# Tuning an Antibody Fv Against an Archaeal MoaD/ThiS Family Protein

The target is a MoaD/ThiS family protein from Archaea: MLIMKIKLLYDRGEKIIEVDKDVKVRDILERAGINTETVIVKKDGNIVTEEEELKTGDIIEAVRIISGG

The starting antibody Fv, heavy chain then light chain, numbered sequentially along each chain: VH: QVQLVQSGGEVKKPGASVKVSCKASGYTFTDAIISWVRQAPGQGLEWMGWIDPSDGVTNYEQKFQGRVTMTTDTSTGTAYMELRSLTSDDTAVYYCARTHIKNPDDGKITREEVWGQGTTVTVSS VL: DIQLTQSPDSLAVSLGERATINCKSSQSKSGGIKIIPSVAWYQQKPGQPPKLLIYWIDDRASGVPDRFSGSGSGTDFTLTISSLQAEDVAVYYCQQEYNGLYTFGGGTKVDIK

Predicted starting complex, target first:
């Protein structure tokens, strides 16, 4: 496994993340400077926890949590 | 179904302003951003900026900061791009484009894009 | 400073042969977990608006024939047309998104040899 590629959608932006090791959602959010407690994460449309393991080609959408609404 | 229809071509003098409209239909207007891209005769594509109709937030390319204003009218589903202090270097076809992230219940997240037909703006003395 | 260098400026390829277009970004950071540009590819024929072919480096847009493919890693990105058809004569643009800003490459004119 040389390079794994993850697609992250956040704040109307798109980030492509390359990694050379096994990673979890938490690792990607931390690298992108996203506080894991401020978002709900979807992987390919399904809500997942920050402990979800990732594979190449996964699309992660981080949606801001808005209190009360 | 999704369609962007732009206003007609315009001829302007140096120093004037132009405001191009982009009427959107076939979708919920606030669900997707609108980008503006121009192309001078015989030249490549140049991104100018985008606007998010859901909250009016804009992001402009630095070259256009201070000269461009992008707005929307959510009641009519129309986006606008105004470019001020025109020079002959602003002669171009101006395009609007709608970018939508489609997140179906049982399918893969995809990106879809629809472009307007373009508006020719000619700046000459 | 964000730059996107597209090459070649023009390309002539025999019908049915492979066409390869390259795009190089000035942005990349080394490390174990890297953020790289989100790259898209567009096709434009005379008198028409651009058409999205590829987004997020290697995802093909709806309705785009599977002879079009994108690839890339780090700062180097490629559009490949595996078997050039007559209707593929056009100008092709790469586009990158990085930190909310978009930049187009200079374009590659593809013709039949």
């Amino acid at each position: 496994m040389l390079i794994m590629k993850i697609k992250l959608l956040y704040d109307r932006g798109e980030k492509i993340i390359e990694v050379d090791k096994d990673v979890k959602v938490r690792d990607i959010l931390e690298r992108a400077g996203i506080n894991t407690e401020t978002v709900i994460v979807k992987k390919d449309g399904n809500i997942v926890t920050e402990e979800e393991e990732l594979k190449t080609g996964d699309i992660i959408e981080a949606v801001r949590i808005i209190s009360g609404g | 179904q999704v369609q962007l229809v732009q206003s007609g071509g315009e001829v302007k003098k140096p120093g004037a302003s132009v405001k191009v409209s982009c009427k959107a239909s076939g979708y919920t207007f606030t669900d997707a951003i609108i980008s503006w891209v121009r192309q001078a005769p015989g030249q490549g594509l140049e991104w100018m900026g985008w606007i998010d109709p859901s909250d009016g937030v804009t992001n402009y390319e630095q070259k256009f900061q201070g000269r461009v204003t992008m707005t929307t009218d959510t009641s009519t589903g129309t986006a606008y791009m105004e470019l001020r202090s025109l020079t002959s270097d602003d002669t171009a076809v101006y395009y609007c484009a709608r970018t939508h992230i489609k997140n179906p219940d049982d399918g893969k997240i995809t990106r879809e894009e629809v472009w307007g037909q373009g508006t020719t703006v000619t700046v000459s003395s | 400073d964000i730059q996107l260098t597209q090459s070649p400026d023009s390309l002539a390829v025999s019908l049915g042969e492979r066409a390869t277009i390259n795009c190089k970004s000035s942005q990349s950071k080394s490390g174990g977990i890297k953020i790289i540009p989100s790259v898209a590819w567009y096709q434009q024929k005379p008198g028409q608006p651009p058409k999205l072919l590829i987004y997020w480096i290697d995802d093909r847009a709806s309705g785009v024939p599977d002879r079009f493919s994108g690839s890339g890693s780090g700062t180097d990105f490629t559009l490949t047309i595996s078997s050039l058809q007559a209707e593929d004569v056009a100008v092709y643009y790469c586009q990158q998104e990085y930190n909310g800003l978009y930049t187009f490459g200079g374009g590659t004119k593809v013709d039949i040899k």

All structures here are modelled, and the effect of each mutation on binding is judged in silico from a model's view of the interface, never measured.

## 1. Heavy-chain N103R

The first parent is the starting antibody. Its heavy-chain Asn103 sits in CDR-H3 and hydrogen-bonds to the target's Glu61. The mutation N103R replaces this neutral, polar side chain with a longer, positively charged one.

The modelled interaction gets stronger, and the mutant becomes the new parent. Arg103 now packs against the target's Glu61 and forms a salt bridge with it. The likely reason is charge: a positive side chain suits an acidic partner better than a neutral one does.

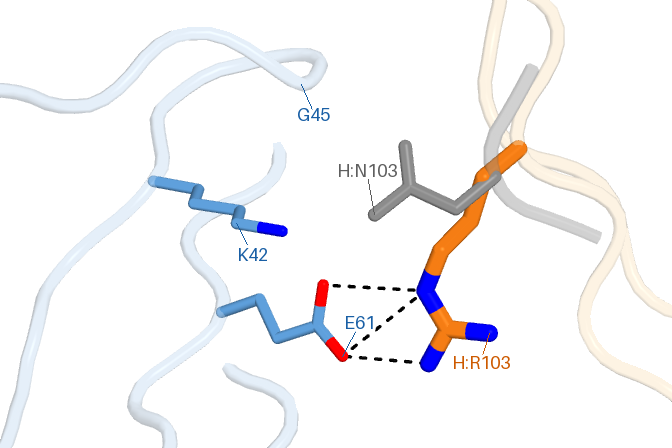
Heavy-chain N103R beside the target's Lys42, Gly45 and Glu61, with the old side chain in gray, the new one in orange and the target's residues in blue. Throughout, dashed lines are the polar contacts of just the one model drawn; the text counts only contacts that most of the models share.

## 2. Light-chain P37R

Light-chain Pro37 lies in CDR-L1, between two residues that both contact the target, Ile36 and Ser38. Pro37 itself makes only a slight contact with the target's Ile16. The mutation P37R swaps its compact ring for a long, charged side chain.

Predicted affinity is far lower, so the parent is unchanged. The model no longer places this mutant on the target with confidence, which leaves no reliable new contacts to read. Since Pro37 touches so little, the lost contact is a poor explanation. Proline restrains the backbone, and losing that restraint may disturb the loop.

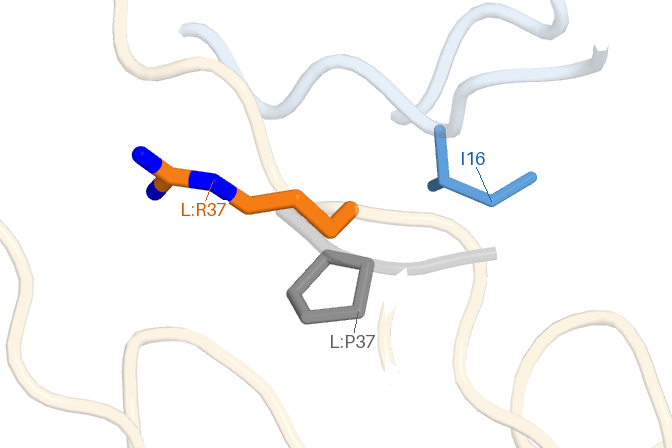
Light-chain P37R, drawn with the target's Ile16.

## 3. Light-chain P37S

The same CDR-L1 position is mutated again, this time with P37S. The parent's Pro37 still has only its slight contact with the target's Ile16. Serine is small and uncharged, so this mutant tests the position without arginine's length or charge.

The modelled interaction again gets much weaker, and the parent stays. Once more the predicted complex is too uncertain to give dependable contacts. Bulk and positive charge cannot be to blame here, whereas the loss of proline's stiffness remains a possible cause.

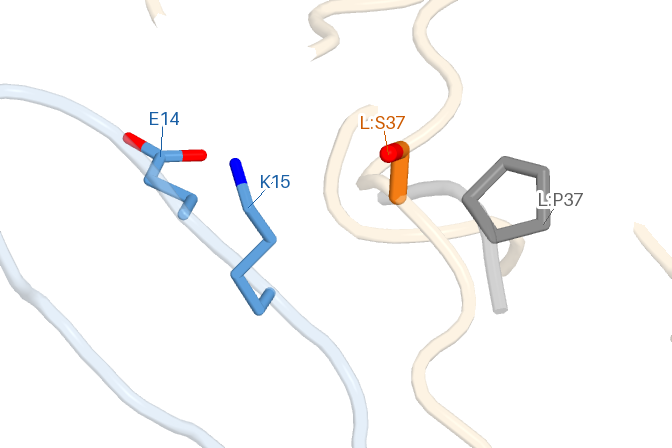
Light-chain P37S, drawn with the target's Glu14 and Lys15.

## 4. Light-chain E97Y

Light-chain Glu97, in CDR-L3, lies at the edge of the target's Glu14 and meets it only lightly. Both side chains are acidic. The mutation E97Y puts a neutral aromatic ring in place of the negative charge.

Predicted affinity is far higher, and this mutant becomes the parent, now carrying heavy-chain Arg103 and light-chain Tyr97. Tyr97 packs against the target's Gly13 and Glu14. Nearby, light-chain Ser38 gains packing on the target's Ile16, while light-chain Trp56 loses its packing on Glu14. The gain probably reflects the exchange of a like-charged neighbor for a broad, uncharged surface.

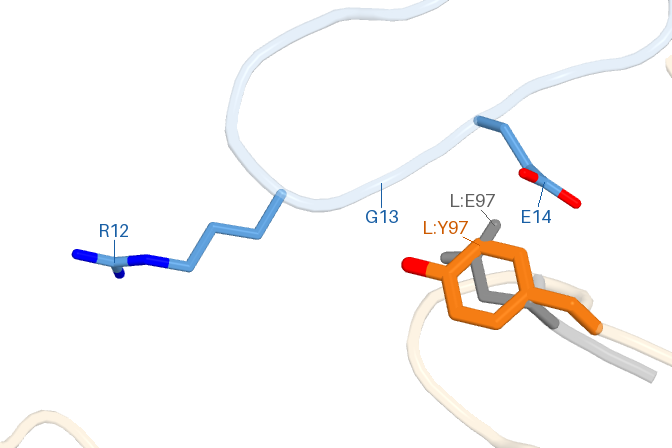
Light-chain E97Y beside the target's Arg12, Gly13 and Glu14.

## 5. Light-chain N99S

Light-chain Asn99 is also in CDR-L3, two positions along from Tyr97. In the parent it just reaches the target's Lys15. The mutation N99S keeps a polar side chain but shortens it.

The modelled interaction is essentially unchanged, and the mutant is not carried forward. Ser99 has no steady contact with the target. The parent's asparagine had little contact to lose, which probably explains the flat result.

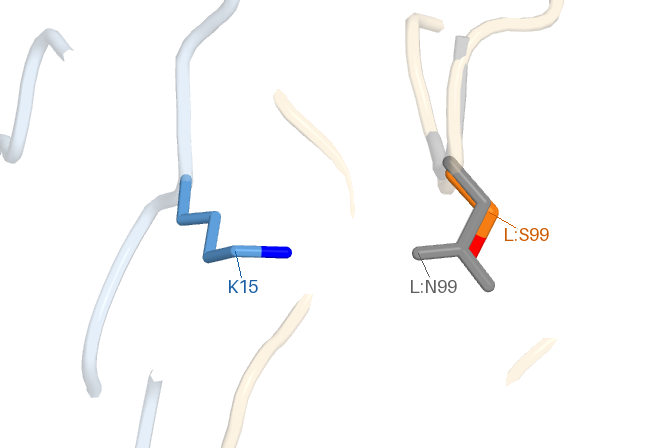
Light-chain N99S, drawn with the target's Lys15.

## 6. Light-chain Y97G

This mutant returns to light-chain position 97, where the parent's Tyr97 packs on the target's Gly13 and Glu14. The mutation Y97G removes the side chain altogether, without bringing back a negative charge.

Predicted affinity is far lower, and the parent keeps Tyr97. Gly97 has only a marginal contact with Glu14. Elsewhere in the light chain, Ile33 gains packing on the target's Lys21, Trp56 regains packing on Glu14 and Asn99 hydrogen-bonds to Lys15, but Lys29 and Ser30 both lose their contacts with Arg31. Glycine has no acidic group either, so being free of negative charge is not enough here; the tyrosine's own packing surface appears to matter.

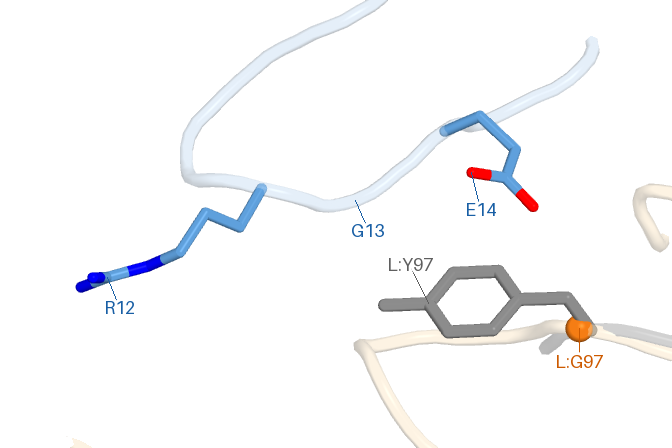
Light-chain Y97G beside the target's Arg12, Gly13 and Glu14.

## 7. Light-chain W56D

Light-chain Trp56, in CDR-L2, covers a wide patch of the target. It packs on Lys7, Leu9, Ile16 and Ile59 and hydrogen-bonds to Glu14. The mutation W56D replaces this large aromatic side chain with a small acidic one.

The modelled interaction gets much weaker, and the parent is kept. The model offers no trustworthy placement for this mutant, so its contacts cannot be compared. A likely reason is that aspartate is too small and too polar to cover the greasy surface that tryptophan fills.

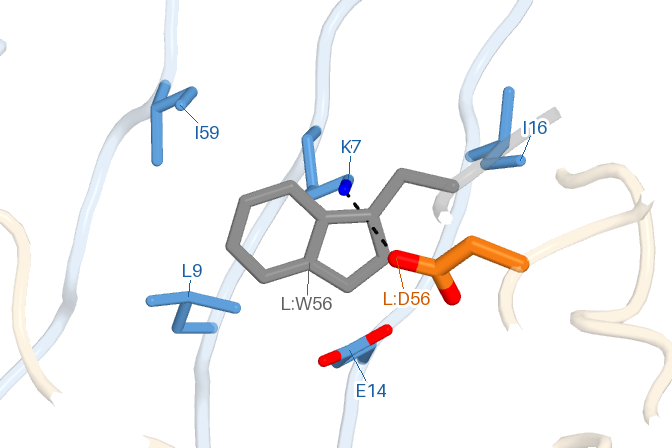
Light-chain W56D among the target's Lys7, Leu9, Glu14, Ile16 and Ile59.

## 8. Light-chain S38D

Light-chain Ser38, in CDR-L1, hydrogen-bonds to the target's Glu14 and packs on both Glu14 and Ile16. The mutation S38D makes a modest change in size but adds a negative charge.

Predicted affinity is much lower, and Ser38 stays in the parent. The predicted binding arrangement becomes unreliable, so there are no new contacts to interpret. Placing an acidic side chain next to the acidic Glu14 probably causes repulsion.

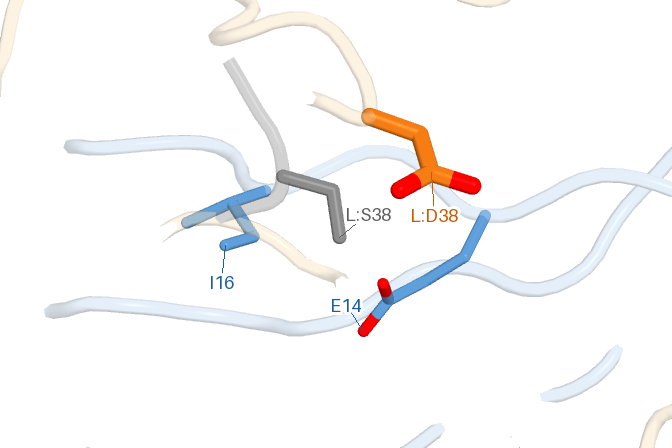
Light-chain S38D, drawn with the target's Glu14 and Ile16.

## 9. Light-chain I57W

Light-chain Ile57 sits beside Trp56 in CDR-L2 and packs on the target's Lys5 and Ile16. The mutation I57W keeps the position hydrophobic but makes the side chain much larger.

The modelled interaction gets far weaker, and the mutant is set aside. Trp57 still packs on the same two residues, Lys5 and Ile16. In CDR-L1, Ile33 gains packing on the target's Lys21 and Ile36 on Lys5, while Lys29 and Ser30 lose their contacts with Arg31 and Ile33 loses Asp27. These exchanges do not clearly account for so large a drop, though the added bulk may fit poorly.

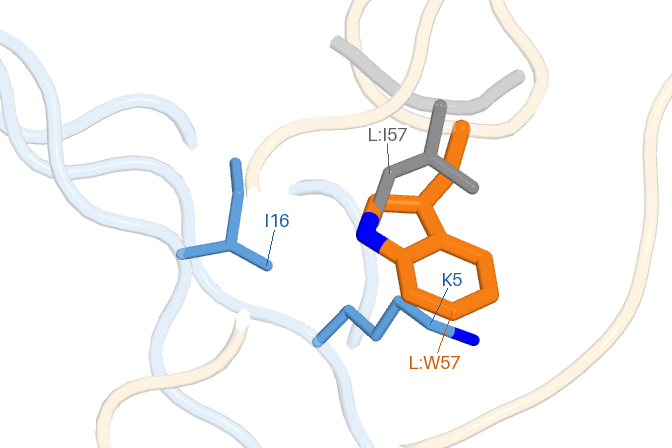
Light-chain I57W, drawn with the target's Lys5 and Ile16.

## 10. Light-chain S38Y

Back at light-chain position 38, the parent's serine still hydrogen-bonds to the target's Glu14 and packs on Glu14 and Ile16. The mutation S38Y keeps a hydroxyl group but adds a large aromatic ring.

Predicted affinity is far lower, and the parent does not change. The model cannot settle this mutant on the target with any assurance. Unlike aspartate, tyrosine adds no charge, so size is the more likely problem in this case.

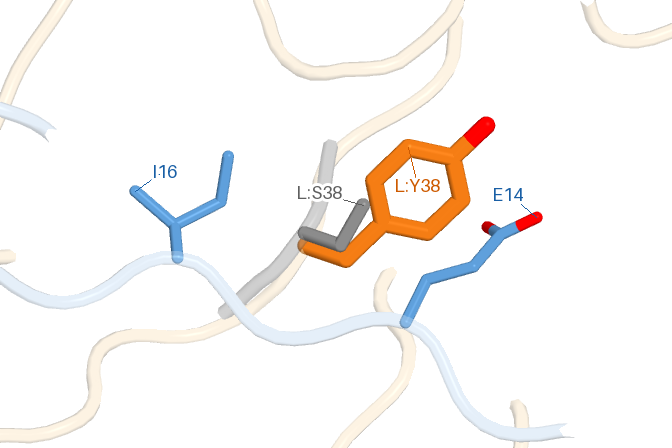
Light-chain S38Y, drawn with the target's Glu14 and Ile16.

## 11. Light-chain S38A

The mutation S38A also alters light-chain Ser38, with its hydrogen bond to the target's Glu14 and its packing on Glu14 and Ile16. Alanine is close to serine in size but has no hydroxyl group.

The modelled interaction gets weaker, though less severely than with aspartate or tyrosine, and the parent keeps its serine. Ala38 still packs on Ile16 but loses both contacts with Glu14. Light-chain Tyr97 also loses its packing on Glu14, and Ser30 its hydrogen bond to Arg31, while Trp56 gains packing on Glu14 and Ile33 on Lys21. The missing hydroxyl, and with it the hydrogen bond, is a plausible cause.

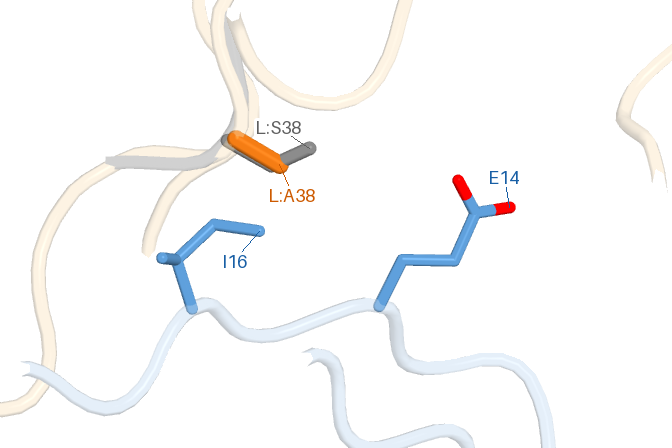
Light-chain S38A, drawn with the target's Glu14 and Ile16.

## 12. Light-chain S38G

The mutation S38G goes one step smaller, removing the light-chain Ser38 side chain that bonds to the target's Glu14 and packs on Glu14 and Ile16.

Predicted affinity is far lower, and the parent stands. No dependable pose emerges for this mutant. Glycine lacks the hydroxyl, as alanine does, but it also lacks any side chain to pack on Ile16 and leaves the backbone freer, which may explain the larger drop.

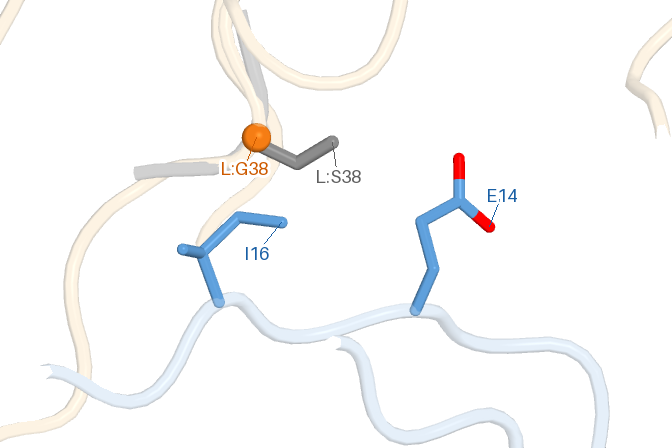
Light-chain S38G, drawn with the target's Glu14 and Ile16.

## 13. Heavy-chain I109L

Heavy-chain Ile109, in CDR-H3, packs on the target's Asp44 and Ile59. The mutation I109L keeps the side chain hydrophobic and the same size, but changes where it branches.

The modelled interaction gets weaker, so isoleucine remains in the parent. Leu109 keeps its packing on Ile59 but trades Asp44 for Leu9. In the light chain, Ser30 loses its hydrogen bond to Arg31, Trp56 its packing on Leu9 and Asp58 its salt bridge with Lys7. Since hydrophobicity and size are matched, the difference in shape is the likeliest source of the loss.

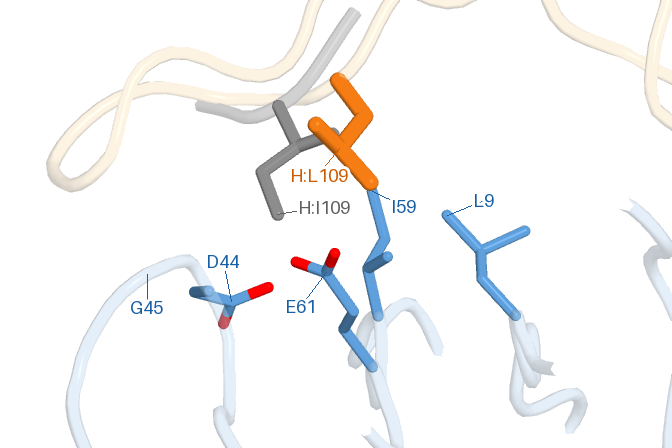
Heavy-chain I109L among the target's Leu9, Asp44, Gly45, Ile59 and Glu61.

## 14. Heavy-chain E113A

Heavy-chain Glu113 is in CDR-H3 but has no steady contact with the target. The mutation E113A removes its negative charge and most of its side chain.

Predicted affinity is higher, and this mutant becomes the parent, adding Ala113 to Arg103 and Tyr97. Ala113 does not touch the target steadily either. Heavy-chain Ile101 gains packing on the target's Leu9, but heavy-chain Lys108 loses Ile59, light-chain Trp56 loses Leu9 and light-chain Asp58 loses its salt bridge with Lys7. The contacts therefore do not explain the improvement, and its cause stays open.

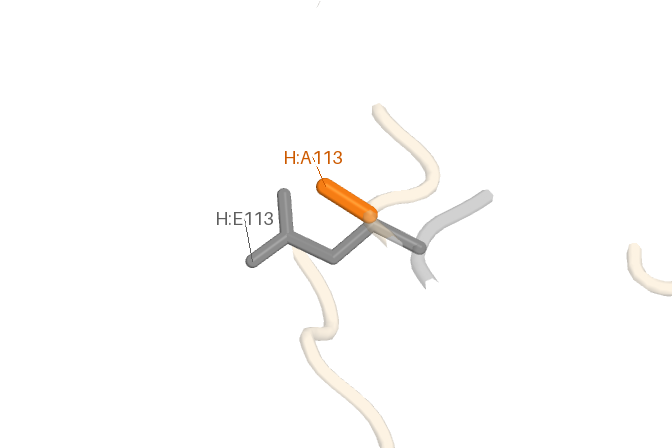
Heavy-chain E113A, where no target residue is close enough to be drawn.

## 15. Light-chain I35F

Light-chain Ile35, in CDR-L1, packs on the target's Lys15 and Arg31. The mutation I35F replaces it with a larger, aromatic hydrophobic residue.

The modelled interaction gets weaker, and the parent is retained. Phe35 in fact reaches more of the target, packing on Ile17 and Ala32 as well as Lys15 and Arg31. More contact does not bring a better prediction here; perhaps the bulkier ring is accommodated at some cost.

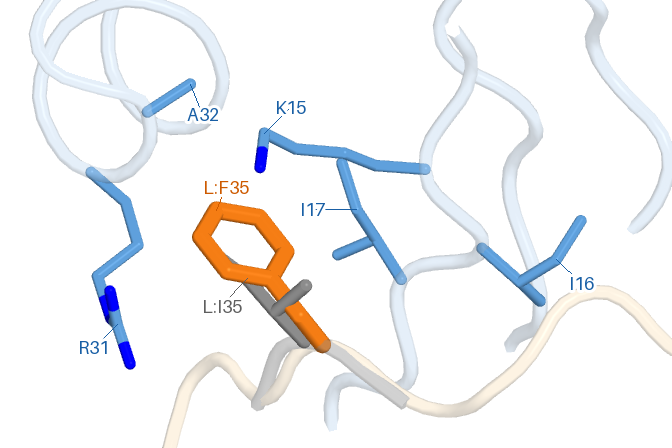
Light-chain I35F among the target's Lys15, Ile16, Ile17, Arg31 and Ala32.

## 16. Light-chain P37L

The mutation P37L returns to the CDR-L1 proline, which in the parent only grazes the target's Ile16. Leucine is hydrophobic like proline, but has no ring tying it to the backbone.

Predicted affinity is far lower, and Pro37 is kept. Again the model reaches no convincing placement. Arginine, serine and leucine differ widely in size, charge and polarity, yet all three fare badly. What they share is the loss of proline, so its hold on the loop's shape is a reasonable inference.

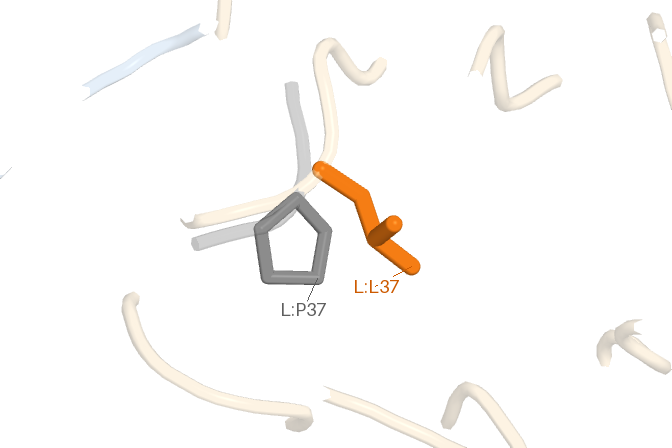
Light-chain P37L, where no target residue is close enough to be drawn.

## 17. Heavy-chain R103N

Heavy-chain Arg103 packs on the target's Glu61 and forms a salt bridge with it. The mutation R103N restores the starting antibody's asparagine, now in a parent that also carries light-chain Tyr97 and heavy-chain Ala113.

The modelled interaction gets much weaker, and Arg103 stays. Asn103 keeps only a hydrogen bond to Glu61. The loss of a positive charge facing an acidic residue is the likely reason, in line with the first mutant, although the drop here is larger than the gain was there.

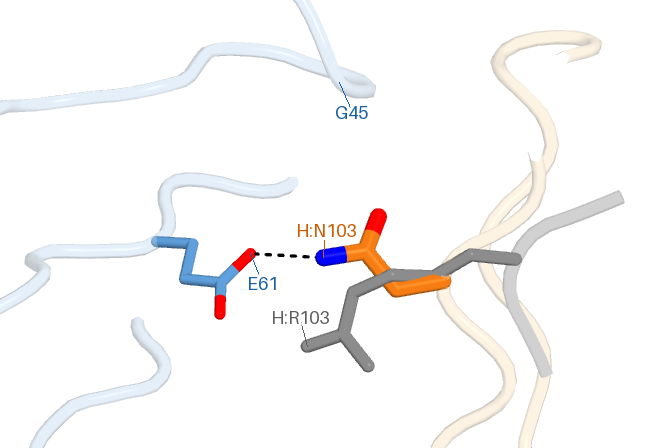
Heavy-chain R103N, drawn with the target's Gly45 and Glu61.

## The best design

The best design is the E113A mutant, which carries heavy-chain N103R and E113A together with light-chain E97Y. Its predicted affinity is far higher than that of the starting antibody.

Final antibody Fv, heavy chain then light chain: VH: QVQLVQSGGEVKKPGASVKVSCKASGYTFTDAIISWVRQAPGQGLEWMGWIDPSDGVTNYEQKFQGRVTMTTDTSTGTAYMELRSLTSDDTAVYYCARTHIKRPDDGKITREAVWGQGTTVTVSS VL: DIQLTQSPDSLAVSLGERATINCKSSQSKSGGIKIIPSVAWYQQKPGQPPKLLIYWIDDRASGVPDRFSGSGSGTDFTLTISSLQAEDVAVYYCQQYYNGLYTFGGGTKVDIK

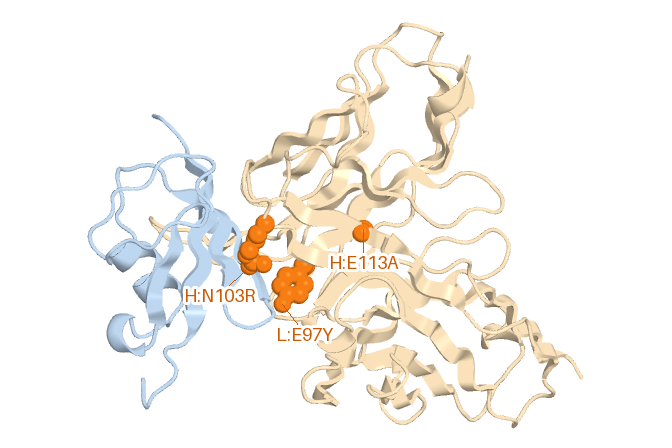
The whole final complex, with the target in pale blue, the binder in pale orange and the side chains that differ from the start as orange spheres.

## What this target wants from a binder

The predictions favor a positive side chain at heavy-chain position 103, facing the target's Glu61; arginine outperforms asparagine in both directions of the swap. At light-chain position 97, beside Gly13 and Glu14, they favor tyrosine over both glutamate and glycine, which points to an uncharged side chain with real surface.

Light-chain CDR-L1 leaves little room for change. Position 38 favors a small side chain with a hydroxyl, next to Glu14 and Ile16: alanine costs something, while aspartate, tyrosine and glycine cost far more. Position 37 favors proline over everything tried, probably for the loop's shape. Position 35 prefers isoleucine to phenylalanine.

The hydrophobic contacts also look particular. Light-chain Trp56 spans Lys7, Ile16 and Ile59, and aspartate is a poor substitute. Light-chain Ile57 and heavy-chain Ile109 are predicted to do better than a much bulkier tryptophan and a differently shaped leucine, respectively. Light-chain position 99 tolerates serine, at least in the background where it was tried.

Heavy-chain Trp50, Asp52, Asp55 and Val57 gather around the target's Arg12, and heavy-chain Arg111 pairs with Glu14. These contacts suit the target's charges, but none was mutated, so their importance is untested. Heavy-chain Ala113 is favored over glutamate for reasons the contacts do not show.

What to avoid, on these predictions, is negative charge beside Glu14, extra bulk where a smaller side chain already fits, and the loss of proline from CDR-L1.